Mutating a minibinder against a GCN5-like N-acetyltransferase

The target is a GCN5-like N-acetyltransferase from an unclassified Novosphingobium. Its binding site spans strands and loops bearing aromatic and arginine side chains, beside an acidic stretch of helix.

Target sequence: MFVRTERMFLRPAWPEDLDDLVEILGEEGVQCTVGVSPLLRDVAGIAAFLNRSSDPRLPHLVMYLRAPDGPRLVGGIALAADEDGGVEISYWIVARYRGRGFAREALRAVMNQARALGYRRVVAKHFAEGLATHRVLESVGFADTGKVHSRYSNARGMEFAARTYVADLATRPWHGLPDADVIAPAPAMCA

Starting binder, 64 residues: SDEIEELLAAWFGGRHKKAWDELMRKVDDPDLDPEDKELYEKIKEILFRNPGIPFEEFLKEFNQ

Modelled complex:
């Protein structure tokens, strides 16, 4: 999956990205979902990210800022299989790019692709890091489920609260009448 | 051109980041000659649609 957004391109992660990805190790303040926490631990976590499946229905994308002096790594975003035919979305943003709308931009693009692929339900499990994270997820259609779990954060070296969010892609209303397009047969009219 | 040949050699030789970064730089270059821009856009569209395309099949699509 290749996606061009307003400021970025999103593409499959390649082994050549290793040097850029290794530079995020030890960086404080990385914004991330729970599933990304092992990536931030060490080179083995990065290697696992680079070796993830190339299934076009379950993309593992790196996010690069398009700049005149060359692309700059902003973060990553991925879909993974979840229960009931749904997917879990995971992402991370390097600290210096937080609060600049990149997460919303990437999430919006990947949620559109998930909808186009026919997924009906998307789950996000995000460390509860304040109002800004909540606003970003809501802005792209997630609702807070109220489910809270304690998860180890490799970026913080400690247990931290995480919340589960769900976006329901299949039940987005269209404003046509559901039964108005299915006119009750007028079979007596043919008689 | 020699630049397009080098880009394709990199892509089909497995240096995907090198080829992709050069391709995107060219596609985004406002000063690129329109004829060359058309060629780079065509390469982008083919690879966007089918990144695993074999070289022989790529040539058929590219040359039409």

Every structure and binding outcome here is predicted by computation rather than measured.

Initially, the binder's second helix supplies most of the contacts, running from target Trp14 and Glu16 across Phe9 to Arg4 and Arg66. Each mutant is made from, and compared with, the best design so far, called the template. Mutations are always in the binder.

The first mutant changes lysine 17 to arginine and phenylalanine 48 to tyrosine, and it ranks about level with the template. In the second helix, Arg17 keeps lysine's salt bridges to target Asp17 and Asp20 and adds contacts with target Trp14 and Tyr64. In the third, Tyr48 still rests on target Phe2 and now hydrogen-bonds to its backbone. Losses elsewhere, including binder Asp28's bridge to target Arg66, may offset these gains. Neither mutation is kept.

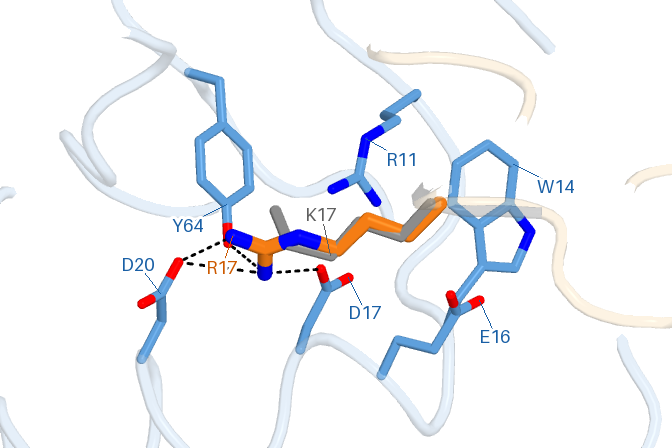
Lysine 17 to arginine, with the old side chain gray, the new one orange, and target Arg11, Trp14, Glu16, Asp17, Asp20 and Tyr64 blue. The close-ups each come from a single predicted structure, whose polar contacts are dashed; some don't hold up in repeat predictions, and the text doesn't count them.

Changing glutamate 45 to aspartate and glutamate 61 to glutamine comes out ahead in the prediction. These positions, in the third and fourth helices, have no stable contact with the target before or after. Binder Asp28 gains packing against target Arg66, but the contacts do not really explain the improvement. Both mutations enter the template.

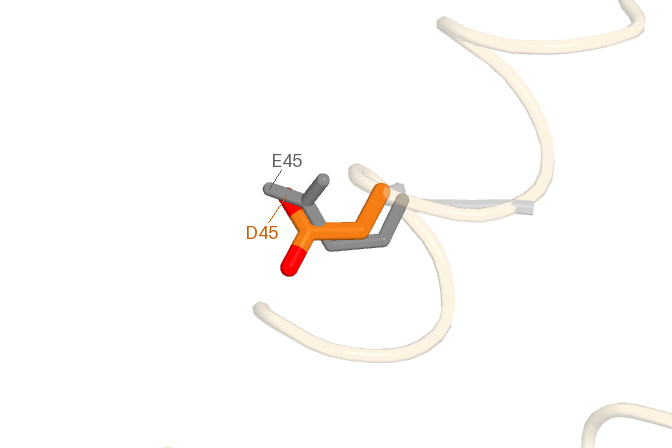
Glutamate 45 to aspartate, with no target residue near enough to show.

With aspartate 21 to methionine and proline 51 to leucine, predicted binding is essentially unchanged. Like their predecessors, Met21 in the second helix lies against target Pro71, and Leu51 in a loop against target Phe2. Larger hydrophobic side chains seem to add little here, and the template stands.

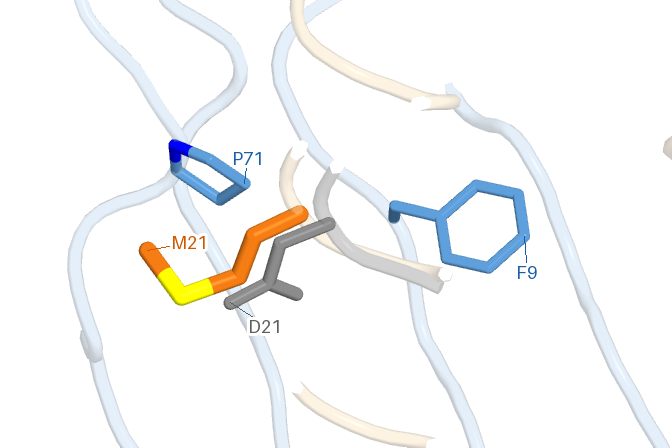
Aspartate 21 to methionine, beside target Phe9 and Pro71.

Lysine 44 to tyrosine is expected to enhance affinity. This third-helix lysine holds a positive charge close to target Arg4, whereas tyrosine packs against that arginine. Exchanging repulsion for a neutral ring, which suits arginine's flat guanidinium group, plausibly explains the gain. Tyr44 is carried forward.

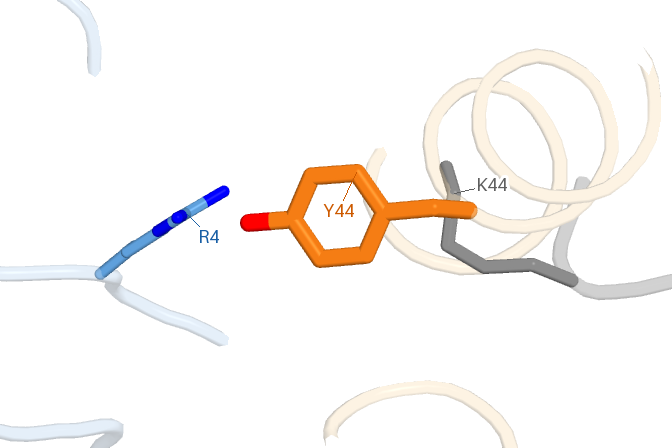
Lysine 44 to tyrosine, beside target Arg4.

Aspartate 28 to proline ranks lower. The aspartate forms salt bridges with target Arg4 and Arg66, while proline makes no lasting contact. Proline also lacks a backbone amide hydrogen and may disturb the second helix, so either charge or shape could be responsible.

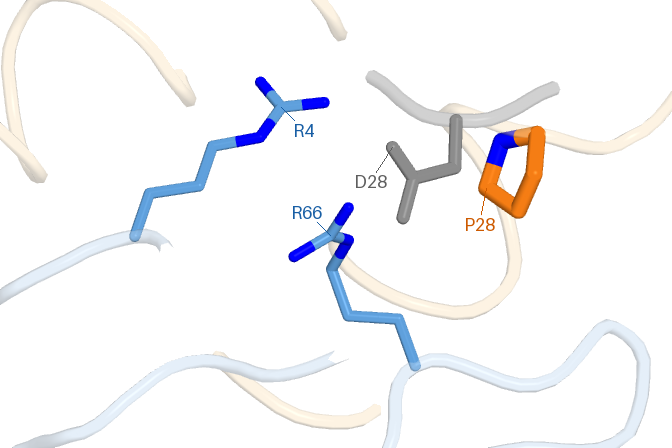
Aspartate 28 to proline, with target Arg4 and Arg66.

Lysine 17 to tyrosine is predicted to diminish binding sharply. In the template, the lysine bridges to target Asp17 and Asp20, lies along target Trp14 and Glu16, and has a backbone hydrogen bond with the latter. With tyrosine, the binder cannot be placed reliably, probably because a bulky neutral ring cannot pair with this acidic patch.

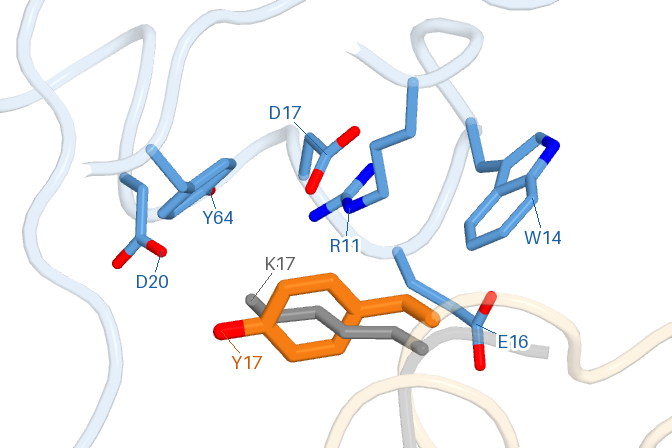
Lysine 17 to tyrosine, among target residues including Trp14, Glu16, Asp17 and Asp20.

Combining histidine 16 to phenylalanine with aspartate 28 to serine comes out behind in the prediction. Phe16, in the second helix, preserves histidine's packing on target Trp14 and backbone hydrogen bond to target Glu16. Ser28 loses the salt bridges and only grazes target Ala67 and Pro68, and the binder shifts. The serine looks the likelier cause, though this pair alone cannot establish that.

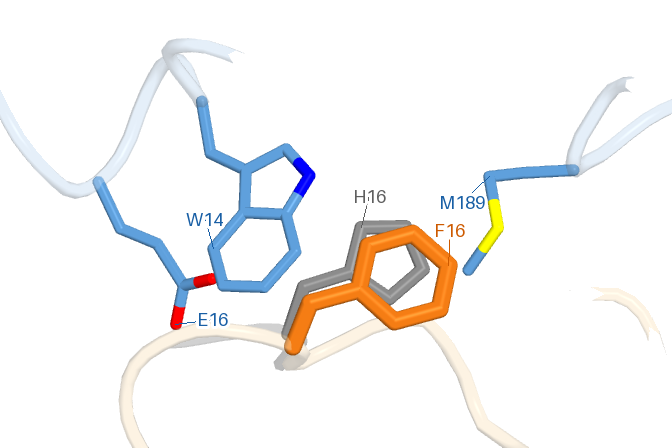
Histidine 16 to phenylalanine, with target Trp14, Glu16 and Met189.

For lysine 17 to phenylalanine, predicted binding is far weaker. As with tyrosine, no dependable binding arrangement emerges. Since the mutant carrying arginine holds level, the target's acidic helix appears to need a long, positively charged partner here.

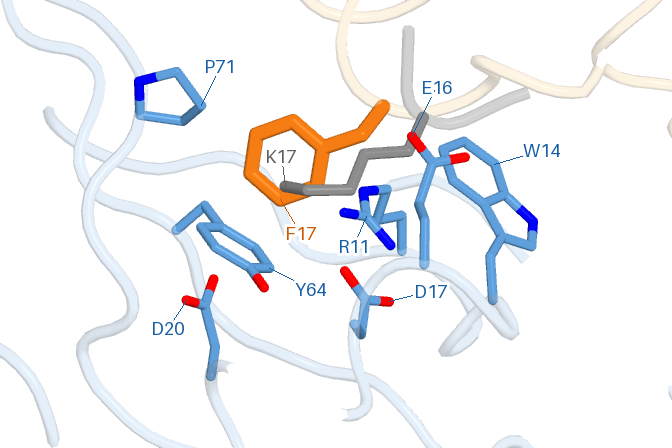
Lysine 17 to phenylalanine, among target residues including Glu16, Asp17, Asp20 and Tyr64.

Aspartate 28 to asparagine is expected to reduce affinity. Asparagine has nearly the same shape but no charge, and the salt bridges give way to glancing contact with target Arg66, Ala67 and Pro68. Such a conservative swap suggests that the negative charge itself matters.

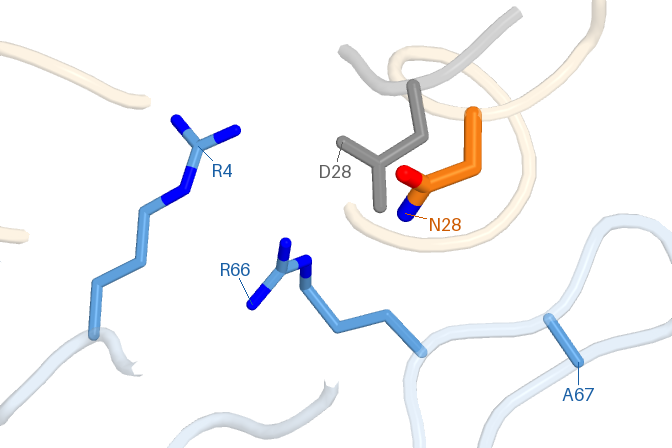
Aspartate 28 to asparagine, with target Arg4, Arg66 and Ala67.

Histidine 16 to phenylalanine, on its own, ranks about the same as the template and is not kept. Either ring covers target Trp14, and the backbone hydrogen bond to target Glu16 survives. This points to serine as the cause of the earlier pair's decline.

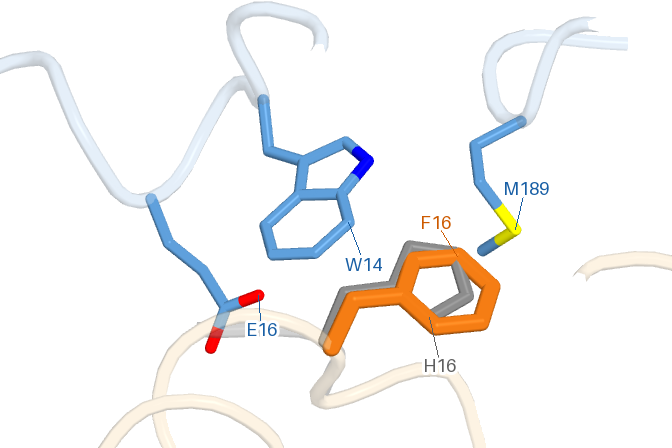
Histidine 16 to phenylalanine, near target Trp14, Glu16 and Met189.

Phenylalanine 48 to methionine makes little difference to predicted binding. Methionine keeps the contact with target Phe2 but not Val3. The binder shifts, gaining packing through its Trp20 while losing salt bridges to target Asp17 and Arg4. These changes may cancel out, and the template retains Phe48.

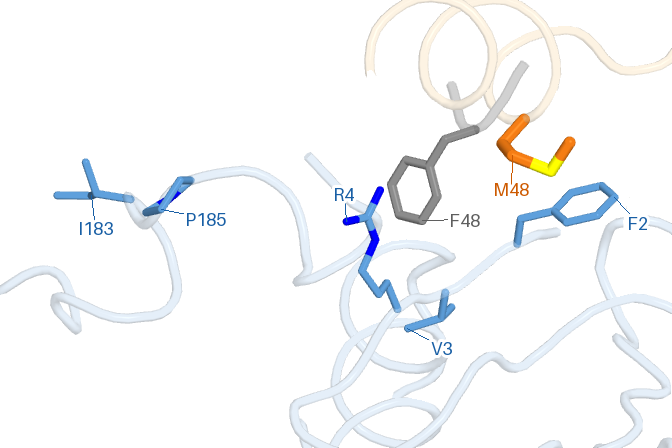
Phenylalanine 48 to methionine, with target Phe2, Val3, Arg4, Ile183 and Pro185.

A mutant with arginine 15 to aspartate and leucine 39 to lysine ranks lower. The loop residue Arg15 only brushes target Glu16, but Asp15 brings a like charge near it, and binder Lys17 loses its backbone hydrogen bond to that glutamate. Position 39, in the third helix, has no consistent target contact either way. Repulsion is a reasonable explanation, although losing the leucine could also unsettle the binder's fold.

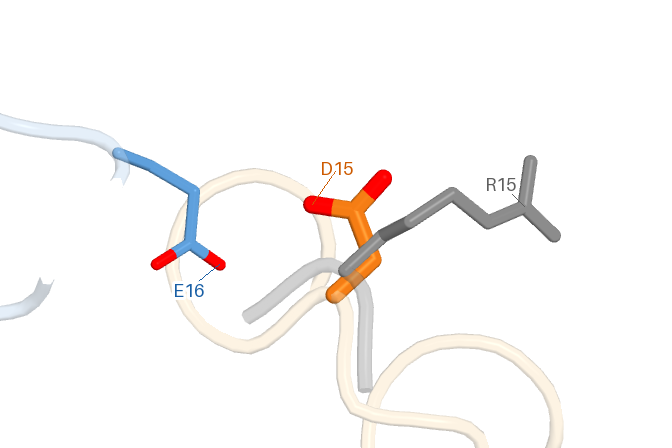
Arginine 15 to aspartate, beside target Glu16.

Tryptophan 11 to isoleucine comes out far behind in the prediction. The tryptophan reaches from the first helix to target Trp14, and without it the binder's placement becomes uncertain. A smaller, branched side chain presumably cannot replace that broad aromatic surface.

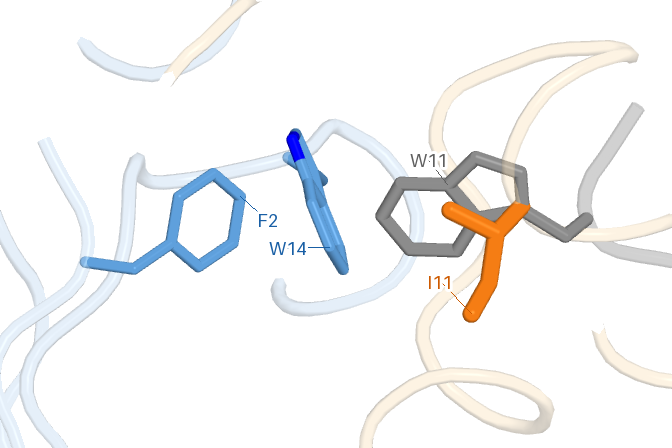
Tryptophan 11 to isoleucine, with target Phe2 and Trp14.

Predicted binding is weaker with aspartate 28 to glycine. The salt bridges vanish, the binder moves, and glycine merely skims target Pro68 and Cys190. As in the asparagine mutant, binder Met24 gains packing on target Pro71 and binder Phe48 on target Arg4, apparently too little to compensate.

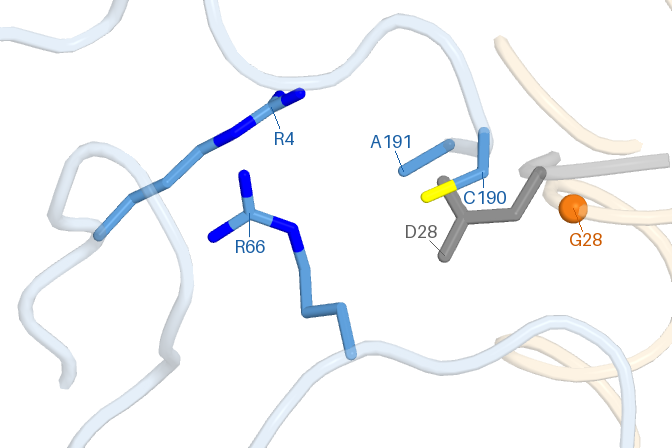
Aspartate 28 to glycine, with target Arg4, Arg66, Cys190 and Ala191.

Pairing histidine 16 to phenylalanine with aspartate 28 to alanine is predicted to diminish binding. Phe16 again keeps histidine's contacts, while Ala28 scarcely reaches target Pro68 and the binder shifts. Alanine suits helices well, so lost charge explains the results at position 28 better than helix disruption does.

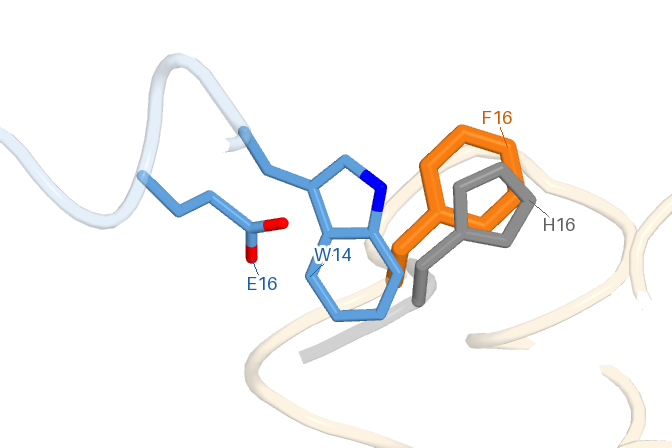
Histidine 16 to phenylalanine, beside target Trp14 and Glu16.

Tryptophan 20 to tyrosine ranks far higher. In the second helix, the tryptophan sits against target Phe2, Phe9 and Trp14, and tyrosine keeps those partners while adding target Arg11. Binder Met24 gains packing on target Arg4 and Arg66, although some contacts disappear, including binder Asp28's bridge to target Arg4. The smaller ring may let the helix settle more snugly, but the contacts do not fully explain so large a gain. Tyr20 joins the template.

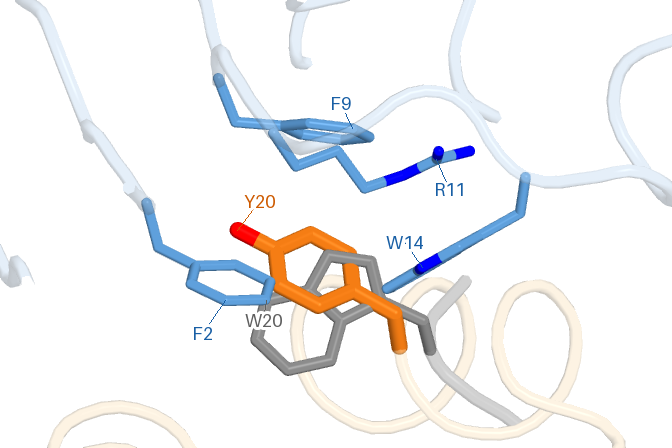
Tryptophan 20 to tyrosine, with target Phe2, Phe9, Arg11 and Trp14.

Aspartate 28 to proline together with phenylalanine 48 to methionine is expected to reduce affinity. Pro28 gives up the salt bridge to target Arg66, and binder Met24 also loses touch with that arginine. Met48 keeps target Phe2 and adds Ile183. The single mutants on the previous template suggest that proline is responsible.

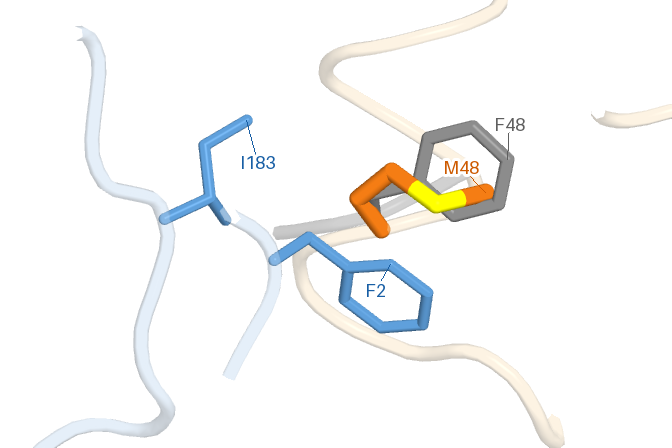
Phenylalanine 48 to methionine, beside target Phe2 and Ile183.

The best design overall carries tryptophan 20 to tyrosine, lysine 44 to tyrosine, glutamate 45 to aspartate and glutamate 61 to glutamine. It ranks far higher than the starting binder, and its interface is predicted with confidence.

Final sequence: SDEIEELLAAWFGGRHKKAYDELMRKVDDPDLDPEDKELYEKIYDILFRNPGIPFEEFLKQFNQ

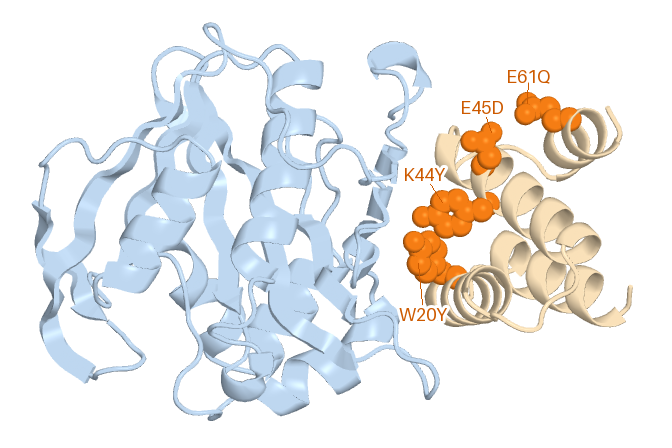
The final complex, with the target pale blue, the binder pale orange, and side chains that differ from the start as orange spheres.

Against this target, the predictions favor aromatic packing flanked by complementary charges. At binder position 20, tyrosine is preferred to tryptophan for the surface formed by target Phe2, Phe9, Arg11 and Trp14. Binder Trp11 and a ring at position 16, either histidine or phenylalanine, also cover target Trp14. On one flank, binder position 17 calls for a long positive side chain facing target Asp17 and Asp20. On the other, aspartate is favored at binder position 28, pairing with target Arg66, and tyrosine at 44, against target Arg4. Binder Met24 and Glu41 also meet this arginine patch, though neither is tested by mutation. Binder positions 48 and 51, on target Phe2, appear to tolerate other largely hydrophobic side chains, while binder Asp45 and Gln61 are supported only as a pair, for unclear reasons.

The predictions disfavor aromatic rings at binder position 17, uncharged residues at 28, isoleucine in place of the tryptophan at 11, and like charges facing each other, as with lysine at 44 and possibly aspartate at 15.